# Fitting an antibody to a charged surface on a YggU family protein

A surface crowded with lysine, glutamate and other polar residues is awkward to bind. Water already satisfies these groups, so a binder must replace the hydrogen bonds it displaces while finding enough nonpolar surface to hold. That is the problem posed by this target, a YggU family protein from a Candidatus Woesearchaeota archaeon, possibly a single domain of it.

Target: MIKIQVKPNAKRSEILEESCDFLKIALAAPAHEGKANSELIRFLKKERGWRIDIVKGKTSKTKLVDIKHD

Starting antibody Fv: VH: EVQLQESGPSLVKPSQTLSLTCSVTGDSSRGVYRNWIRKFPGNKLEYMGYIFTSRYTGYNPSLESRISITRDTSKNQYYLQLNSVTTEDTATYFCARGWLGVFLDYWGQGTTLTVSS VL: QAVVTQESALTTSPGETVTLTCRSSTGAVTTNRHANWVQEKPDHLFTGLIGGTNNRYPGVPARFSGSLIGDKAALTITGAQTEDEAIYFCALLHKKIWVFGGGTKLTVL

Folding the sequences together gives this model.
Amino acid sequence: MIKIQVKPNAKRSEILEESCDFLKIALAAPAHEGKANSELIRFLKKERGWRIDIVKGKTSKTKLVDIKHD
Amino acid sequence: EVQLQESGPSLVKPSQTLSLTCSVTGDSSRGVYRNWIRKFPGNKLEYMGYIFTSRYTGYNPSLESRISITRDTSKNQYYLQLNSVTTEDTATYFCARGWLGVFLDYWGQGTTLTVSS
Amino acid sequence: QAVVTQESALTTSPGETVTLTCRSSTGAVTTNRHANWVQEKPDHLFTGLIGGTNNRYPGVPARFSGSLIGDKAALTITGAQTEDEAIYFCALLHKKIWVFGGGTKLTVL
Repeated sequence: MIKIQVKPNAKRSEILEESCDFLKIALAAPAHEGKANSELIRFLKKERGWRIDIVKGKTSKTKLVDIKHD
Repeated sequence: EVQLQESGPSLVKPSQTLSLTCSVTGDSSRGVYRNWIRKFPGNKLEYMGYIFTSRYTGYNPSLESRISITRDTSKNQYYLQLNSVTTEDTATYFCARGWLGVFLDYWGQGTTLTVSS
Repeated sequence: QAVVTQESALTTSPGETVTLTCRSSTGAVTTNRHANWVQEKPDHLFTGLIGGTNNRYPGVPARFSGSLIGDKAALTITGAQTEDEAIYFCALLHKKIWVFGGGTKLTVL
């Protein structure tokens, strides 16, 4: 599982920081958890091919995310 | 302790297909890309390709016509096939872990494969 | 096609600070290249040291650090030790394909 800190309302979606267990990601989406969460899922699938589950923090800027198996 | 172990034949004849296995122990992580890298005589390293899921692979363009990387999740193994080998494919072959696709943190011990008649 | 260039060989002494560099033919090395540093000791013993430019892997001694210096990725060993005598490769990510440098042979006298 990976901790992700999101920064919504960005001009474009991009990874701002990355370490072995943490990502900081700007999201081009409103702070509404539904829209920010949808953009996070879309962005990581496009950039890394990941399919993710948000395990904790669906309504928080700090999320715990699991990457789905094949 | 993540451990990776390469296995397969040490000798293959030209024009044949080389087939290698990487066995993984101590790694239940889900953000892991499984990579193949080879080291030629003379210390040159070449990245060959990766598999993340059975449908998400990437290959070095120089090998794209000849290479296939597959996996068996139930055995915690992944495999390299390289078709139509020549003596220029003689190398030590390594599997390596790519945590999140960008951190090459664990490497296998390597297996030397010679292509010779 | 990208070419990654490293010093062929460097010599240092125990206790000295040494910096190895990694240059890309495509331009300045940025964090988007996700520079990784790997140590090779005899009999093909490869050990990952640093990834993501400056992230030290678990168990790697604190004397190893990674950075960007000018247009290059850099590996700095602060207070080199005799066991640091090895070949050091850098790897830079180009369109999901890693490109390795030729390796730097570090001699510690």

HC and LC mark the antibody's heavy and light chains, each numbered sequentially, and the CDRs are its binding loops. Every structure and every gain or loss in binding here comes from a computer prediction, not a measurement.

## The CDR1 loops and CDR-H3

Q: Does predicted binding survive HC Arg30Ser/LC His34Tyr, in CDR-H1 and CDR-L1 of the starting design, intact?

A: Yes, and it improves greatly. The starting antibody has no reliable placement on the target, so there are no old contacts to compare. Now HC Ser30 hydrogen-bonds to the backbone of target Ile67 and rests against His69. LC Tyr34 lies against target Glu18 and hydrogen-bonds to both Glu18 and Arg48.

A short serine can plausibly approach a backbone where arginine would be crowded, and tyrosine reaches farther than histidine. The changes arrive together, so neither can take sole credit. Both carry forward in the best design so far.

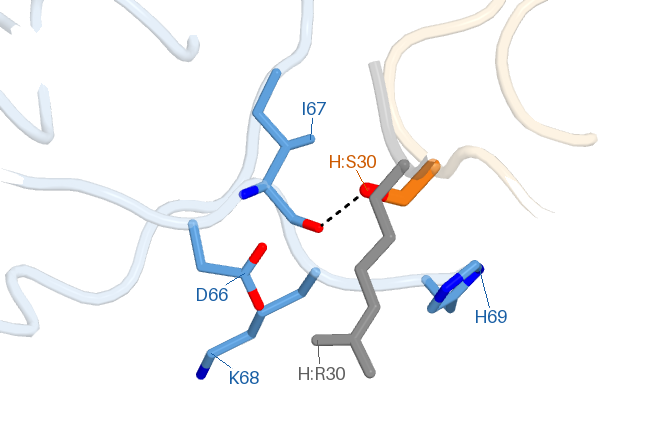
HC Arg30Ser beside target Ile67, Lys68 and His69, with the old side chain in gray, the new one in orange and the target in blue. In every panel, a dashed line is a polar contact in that particular model; the discussion ignores those that don't recur across predictions.

Q: Does HC Trp99Tyr, in CDR-H3, compromise modelled recognition of the target?

A: Yes, predicted recognition falls below that of the best design so far. HC Trp99 both presses against target Cys20 and hydrogen-bonds to its backbone. Tyrosine keeps the packing but loses the bond, probably because its hydroxyl cannot sit where the indole NH does. HC Ser30 gains some packing on target Ile67, but the tryptophan stays.

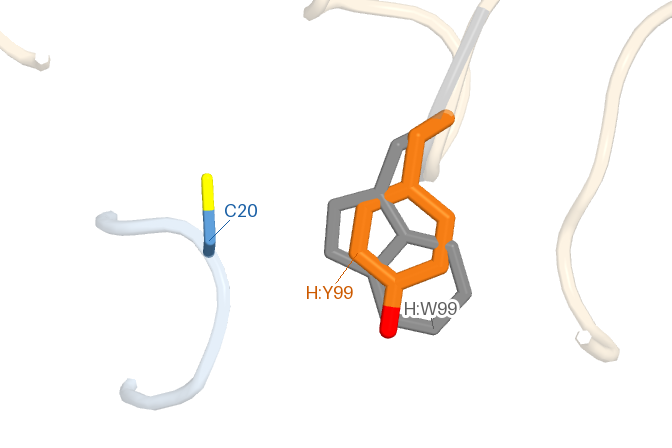
HC Trp99Tyr beside target Cys20.

## CDR-H2 and the loops around it

Q: Is HC Arg55Glu, in CDR-H2, expected to be enhancing, neutral or detrimental to affinity?

A: Strongly detrimental, in the prediction. Neither residue makes a lasting contact with the target, but the neighboring HC Tyr56 loses its hydrogen bond to the backbone of target Glu47. Reversing the charge may shift the loop or alter longer-range electrostatics, though the contacts cannot settle which. Arginine is retained.

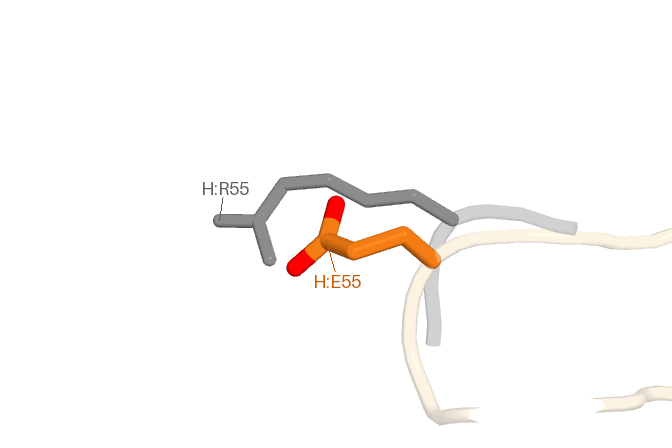
HC Arg55Glu, with the old binder laid onto the new pose and no target residue close enough to draw.

Q: If HC Ser30Phe goes into CDR-H1, is the modelled complex more or less stable?

A: Much less stable, as modelled. Serine bonds to the backbone of target Ile67 and touches His69, whereas the phenylalanine design has no dependable pose. The ring lacks a hydroxyl and needs far more room. Since the starting design with arginine here also fails to settle, a small polar residue appears to suit this spot, and serine remains.

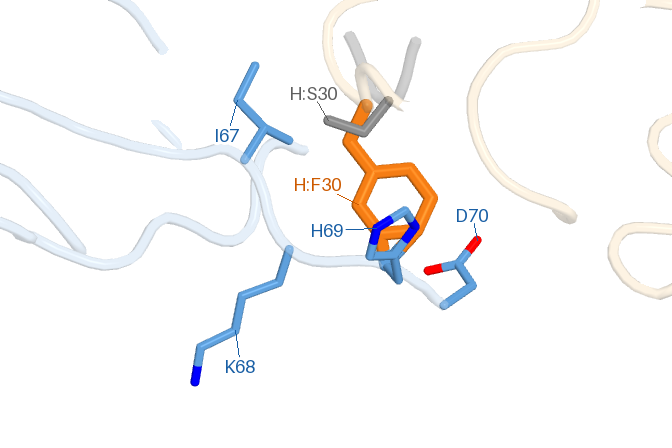
HC Ser30Phe near target Ile67, Lys68, His69 and Asp70.

Q: Does computed binding come through HC Phe52Tyr, in CDR-H2, intact?

A: No, it is predicted to weaken sharply. Both rings lie against target Gly49 and Trp50, but with tyrosine present, HC Tyr33 loses its hydrogen bond to that tryptophan. The only addition is a hydroxyl, which may be hard to accommodate in a snug, largely nonpolar contact. Phenylalanine is kept.

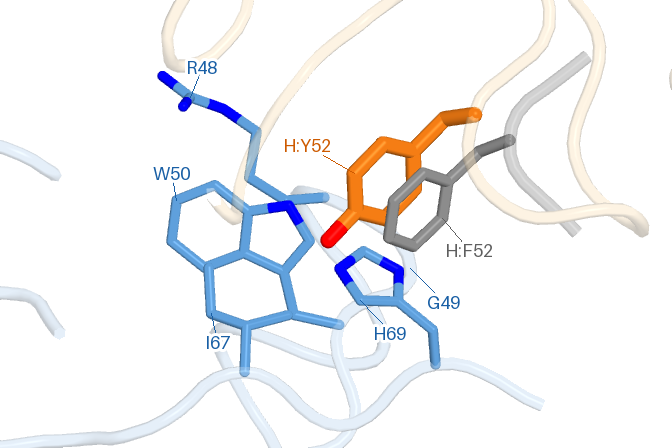
HC Phe52Tyr with target Arg48, Gly49, Trp50, Ile67 and His69.

Q: Is predicted recognition compromised by LC Asn55Ala, in CDR-L2?

A: Yes, the model has it severely compromised. LC Asn55 sits against target Ser19, and alanine makes no consistent contact. The methyl group is probably too short to fill the space, although one lost contact may not explain so large a drop. The asparagine stays.

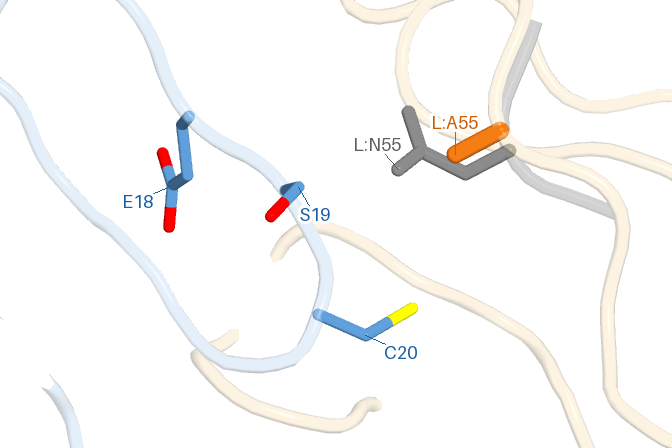
LC Asn55Ala near target Glu18, Ser19 and Cys20.

Q: How should the predicted effect of HC Thr53His, in CDR-H2, be classed: enhancing, neutral or detrimental?

A: Highly detrimental to predicted affinity. HC Thr53 nestles against Asp70, the last residue of the target chain. With histidine, the antibody cannot be placed with confidence. The compact, branched threonine may fit the gap or support the loop in a way an imidazole ring does not, and it is retained.

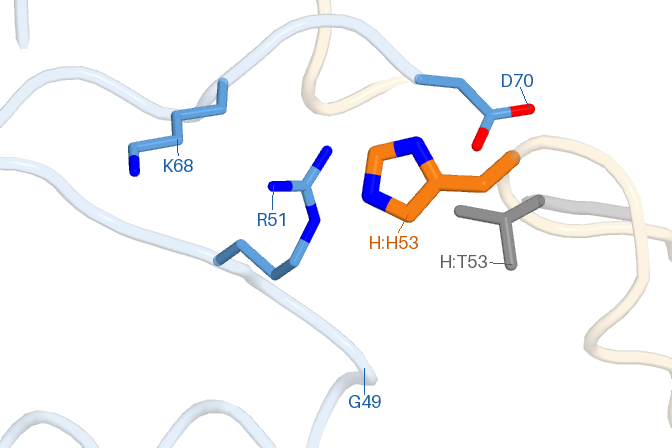
HC Thr53His, laid onto the earlier design's pose, near target Gly49, Arg51, Lys68 and Asp70.

Q: With HC Phe52Tyr/LC Leu93Tyr, in CDR-H2 and CDR-L3, would the computed complex be more or less stable?

A: Far less stable, by prediction. Beforehand, HC Phe52 covers target Gly49 and Trp50, while LC Leu93 has no regular contact with the target. Afterward, no trustworthy pose remains. HC Phe52Tyr is already costly alone, so the role of the light-chain change is unclear. Neither carries forward.

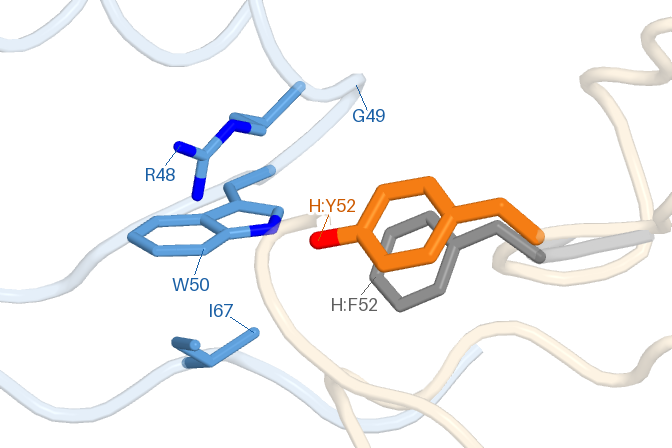
HC Phe52Tyr from the paired change, laid onto the earlier design's pose, with target Arg48, Gly49, Trp50 and Ile67.

## The CDR3 loops and their partners

Q: Does modelled binding survive HC Phe103His, in CDR-H3, intact?

A: No, it is expected to weaken. HC Phe103 spans target Glu18, Ser19 and Cys20, while histidine holds only Cys20. LC Tyr34 also loses its hydrogen bond to Glu18. In return, LC Asn55 bonds to the Glu18 backbone and LC Tyr57 meets Cys20, but these gains do not make up the difference. The larger, less polar ring seems to cover this stretch better, so phenylalanine stays.

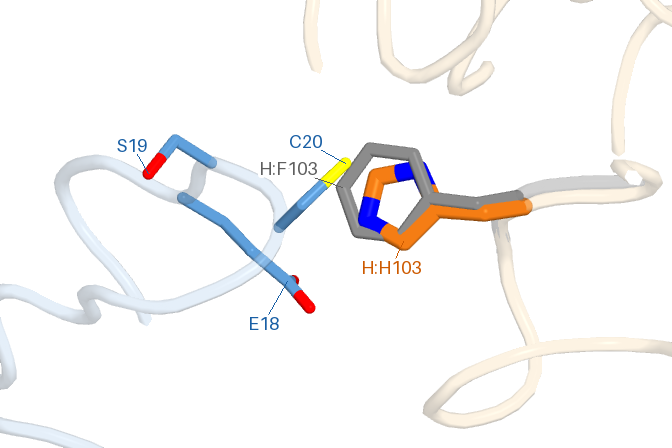
HC Phe103His with target Glu18, Ser19 and Cys20.

Q: Does HC Thr53Asn/HC Trp99Tyr, in CDR-H2 and CDR-H3, compromise recognition in the model?

A: Yes, predicted recognition suffers badly. The best design so far has HC Thr53 against target Asp70 and HC Trp99 bonded to the Cys20 backbone, while the new design has no credible placement. The drop exceeds that of HC Trp99Tyr alone, which suggests that asparagine adds to the damage, perhaps because it lacks threonine's shape. Both changes are dropped.

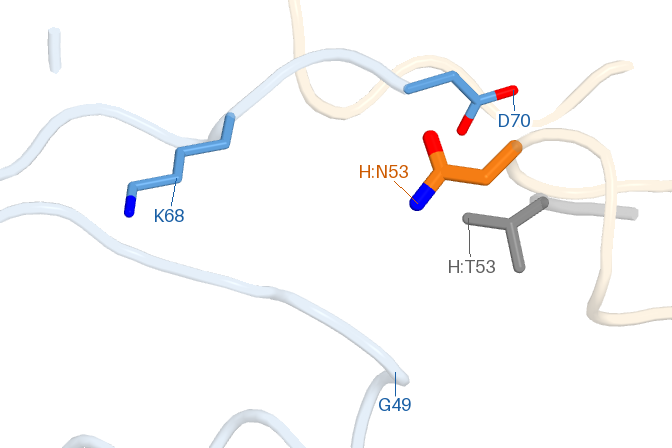
HC Thr53Asn from the paired change, near target Gly49, Lys68 and Asp70.

Q: Is the computed effect of HC Thr53Arg/LC Lys96Ala, in CDR-H2 and CDR-L3, enhancing, neutral or detrimental?

A: Very detrimental to expected affinity. The pair replaces the threonine touching target Asp70 and removes the lysine that hydrogen-bonds to the backbone of target Glu47. Arginine could in principle pair with aspartate, but no convincing pose emerges. Either added bulk or the missing lysine could be responsible, and neither change is kept.

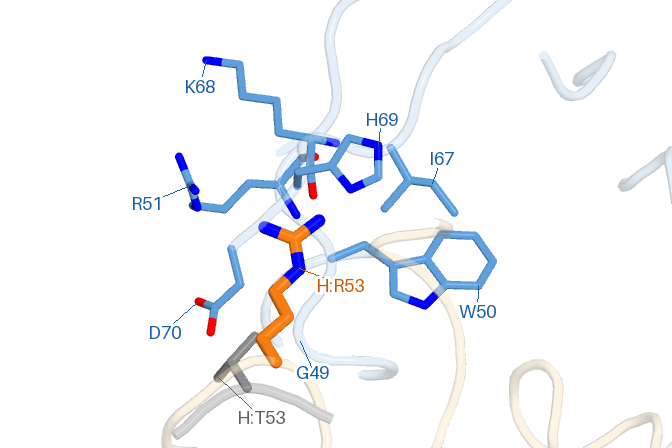
HC Thr53Arg from the paired change, laid onto the earlier design's pose, near target Gly49 to Arg51 and Ile67 to Asp70.

Q: If HC Ser28Trp/HC Phe103His enters CDR-H1 and CDR-H3, is the predicted complex more or less stable?

A: Much less stable, the model predicts. HC Ser28 hydrogen-bonds to target His69 through its own backbone, whereas tryptophan only grazes that residue. HC His103 scarcely reaches the Glu18 to Cys20 stretch that phenylalanine covers, and LC Tyr34 again loses its bond to Glu18.

The loss is greater than with HC Phe103His alone, so the bulky tryptophan may be pulling its backbone out of position. The best design so far stands.

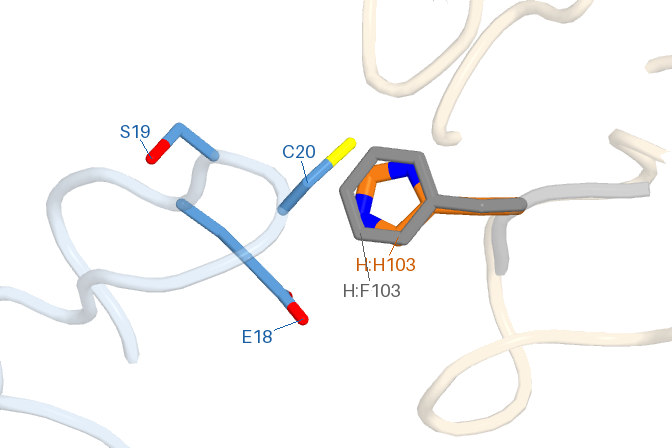
HC Phe103His from the paired change, with target Glu18, Ser19 and Cys20.

## Along CDR-H2

Q: Does expected binding remain intact after HC Thr57Ile, in CDR-H2?

A: Yes, and it is predicted to improve. Neither threonine nor isoleucine stays in contact with the target, so the contacts do not explain the gain. Isoleucine keeps threonine's branching while adding nonpolar surface, and it might steady the loop that carries HC Phe52 and HC Tyr56. This change joins the best design so far.

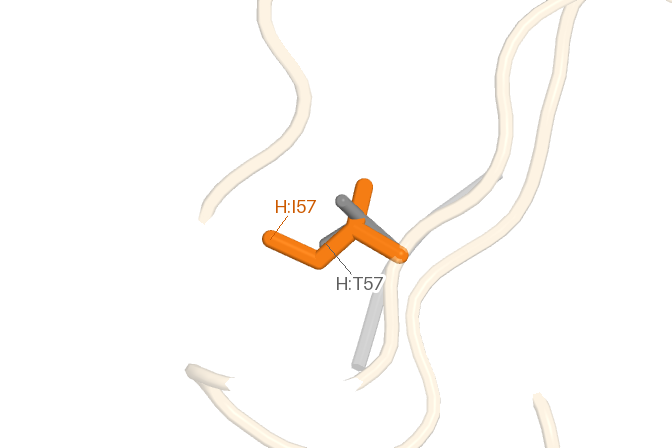
HC Thr57Ile, with no target residue close enough to draw.

Q: With HC Ile57 in place, does HC Phe52Tyr compromise predicted recognition?

A: Yes, computed recognition declines, though less steeply than when this change is made beside HC Thr57. Both rings again pack against target Gly49 and Trp50, and this time no contact disappears elsewhere. The lost HC Tyr33 bond therefore cannot be the whole explanation, and the hydroxyl may carry a cost of its own. Phenylalanine remains.

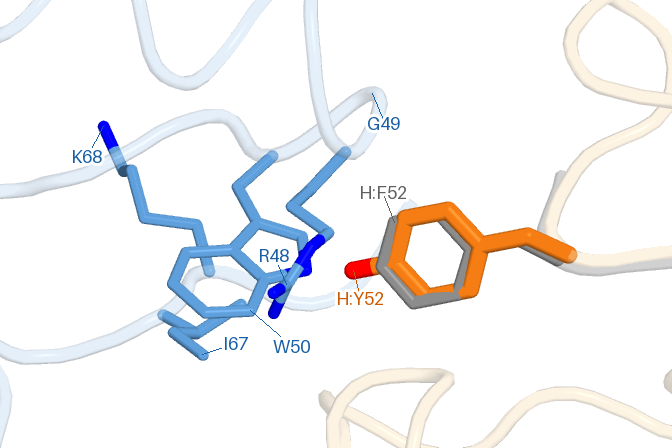
HC Phe52Tyr with target Arg48, Gly49, Trp50, Ile67 and Lys68.

Q: In CDR-H2 and CDR-L2, is HC Phe52Tyr/LC Asn54Ser enhancing, neutral or detrimental to modelled affinity?

A: Markedly detrimental, as modelled. HC Tyr52 keeps phenylalanine's contacts with target Gly49 and Trp50, and LC position 54 holds no stable contact either way. The fall is steeper than with tyrosine alone, hinting at an indirect role for LC Asn54, which adjoins LC Asn55. The contacts offer no mechanism, and both changes are set aside.

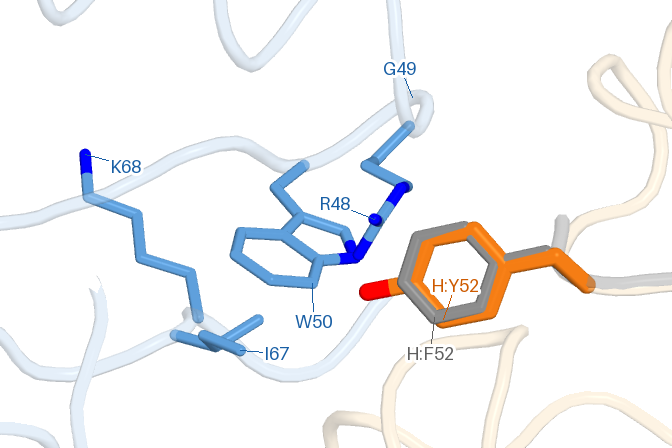
HC Phe52Tyr from the paired change, near target Arg48, Gly49, Trp50, Ile67 and Lys68.

Q: Would HC Phe52Tyr/HC Trp99Tyr, in CDR-H2 and CDR-H3, make the modelled complex more or less stable?

A: Less stable, according to the prediction. HC Tyr52 still meets target Gly49 and Trp50, and HC Tyr99 still touches Cys20, but tryptophan's bond to the Cys20 backbone is gone. HC Leu100 picks up a contact with Cys20 without recovering the loss. Each change is also unfavorable alone, and neither is adopted.

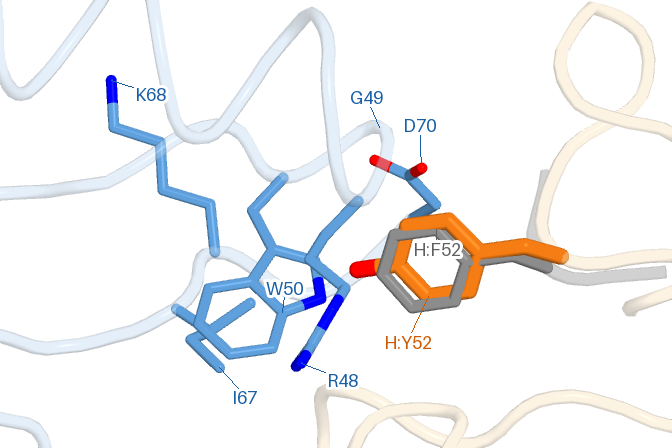
HC Phe52Tyr from the paired change, near target Arg48 to Trp50, Ile67, Lys68 and Asp70.

## The whole interface

The best design overall carries HC Arg30Ser/HC Thr57Ile/LC His34Tyr. It has a confident modelled interface and is predicted to bind far better than the start.

Final design: VH: EVQLQESGPSLVKPSQTLSLTCSVTGDSSSGVYRNWIRKFPGNKLEYMGYIFTSRYIGYNPSLESRISITRDTSKNQYYLQLNSVTTEDTATYFCARGWLGVFLDYWGQGTTLTVSS VL: QAVVTQESALTTSPGETVTLTCRSSTGAVTTNRYANWVQEKPDHLFTGLIGGTNNRYPGVPARFSGSLIGDKAALTITGAQTEDEAIYFCALLHKKIWVFGGGTKLTVL

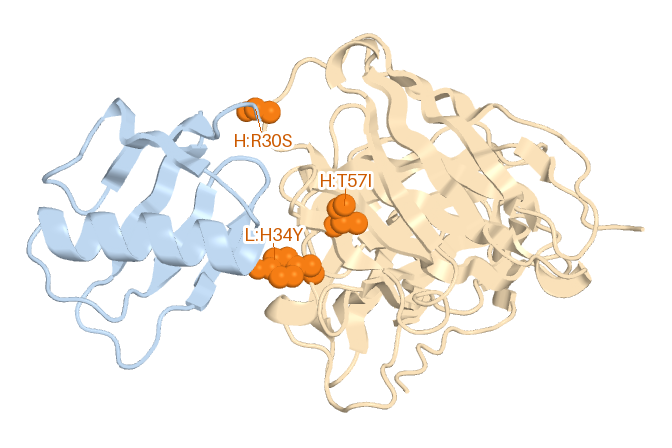
The final complex, with the target in pale blue, the binder in pale orange and side chains that differ from the start as orange spheres.

Q: What does this target want from a binder?

A: The predictions favor a close fit to three stretches. At target Ile67 to Asp70, they favor small polar residues: HC Ser28, HC Ser30 and HC Thr53. HC Arg71, from the framework, adds a salt bridge to Asp70.

At target Glu47 to Trp50, they favor the plain ring of HC Phe52, with HC Tyr33 and HC Tyr56 hydrogen-bonding to the target backbone. HC Leu100 packs against target Ile2 and Trp50. Nearby, HC Arg55 and HC Ile57 are preferred despite making no steady contact.

At target Glu18 to Cys20, they favor HC Trp99 for packing and a backbone bond, HC Phe103 for broad coverage, and LC Asn55 against Ser19. LC Tyr34 links this stretch to target Arg48.

The predictions argue against bulk at HC positions 28, 30 and 53, a hydroxyl on the ring at HC 52, a negative charge at HC 55, smaller rings at HC 99 and 103, and trimming LC Asn55 to alanine.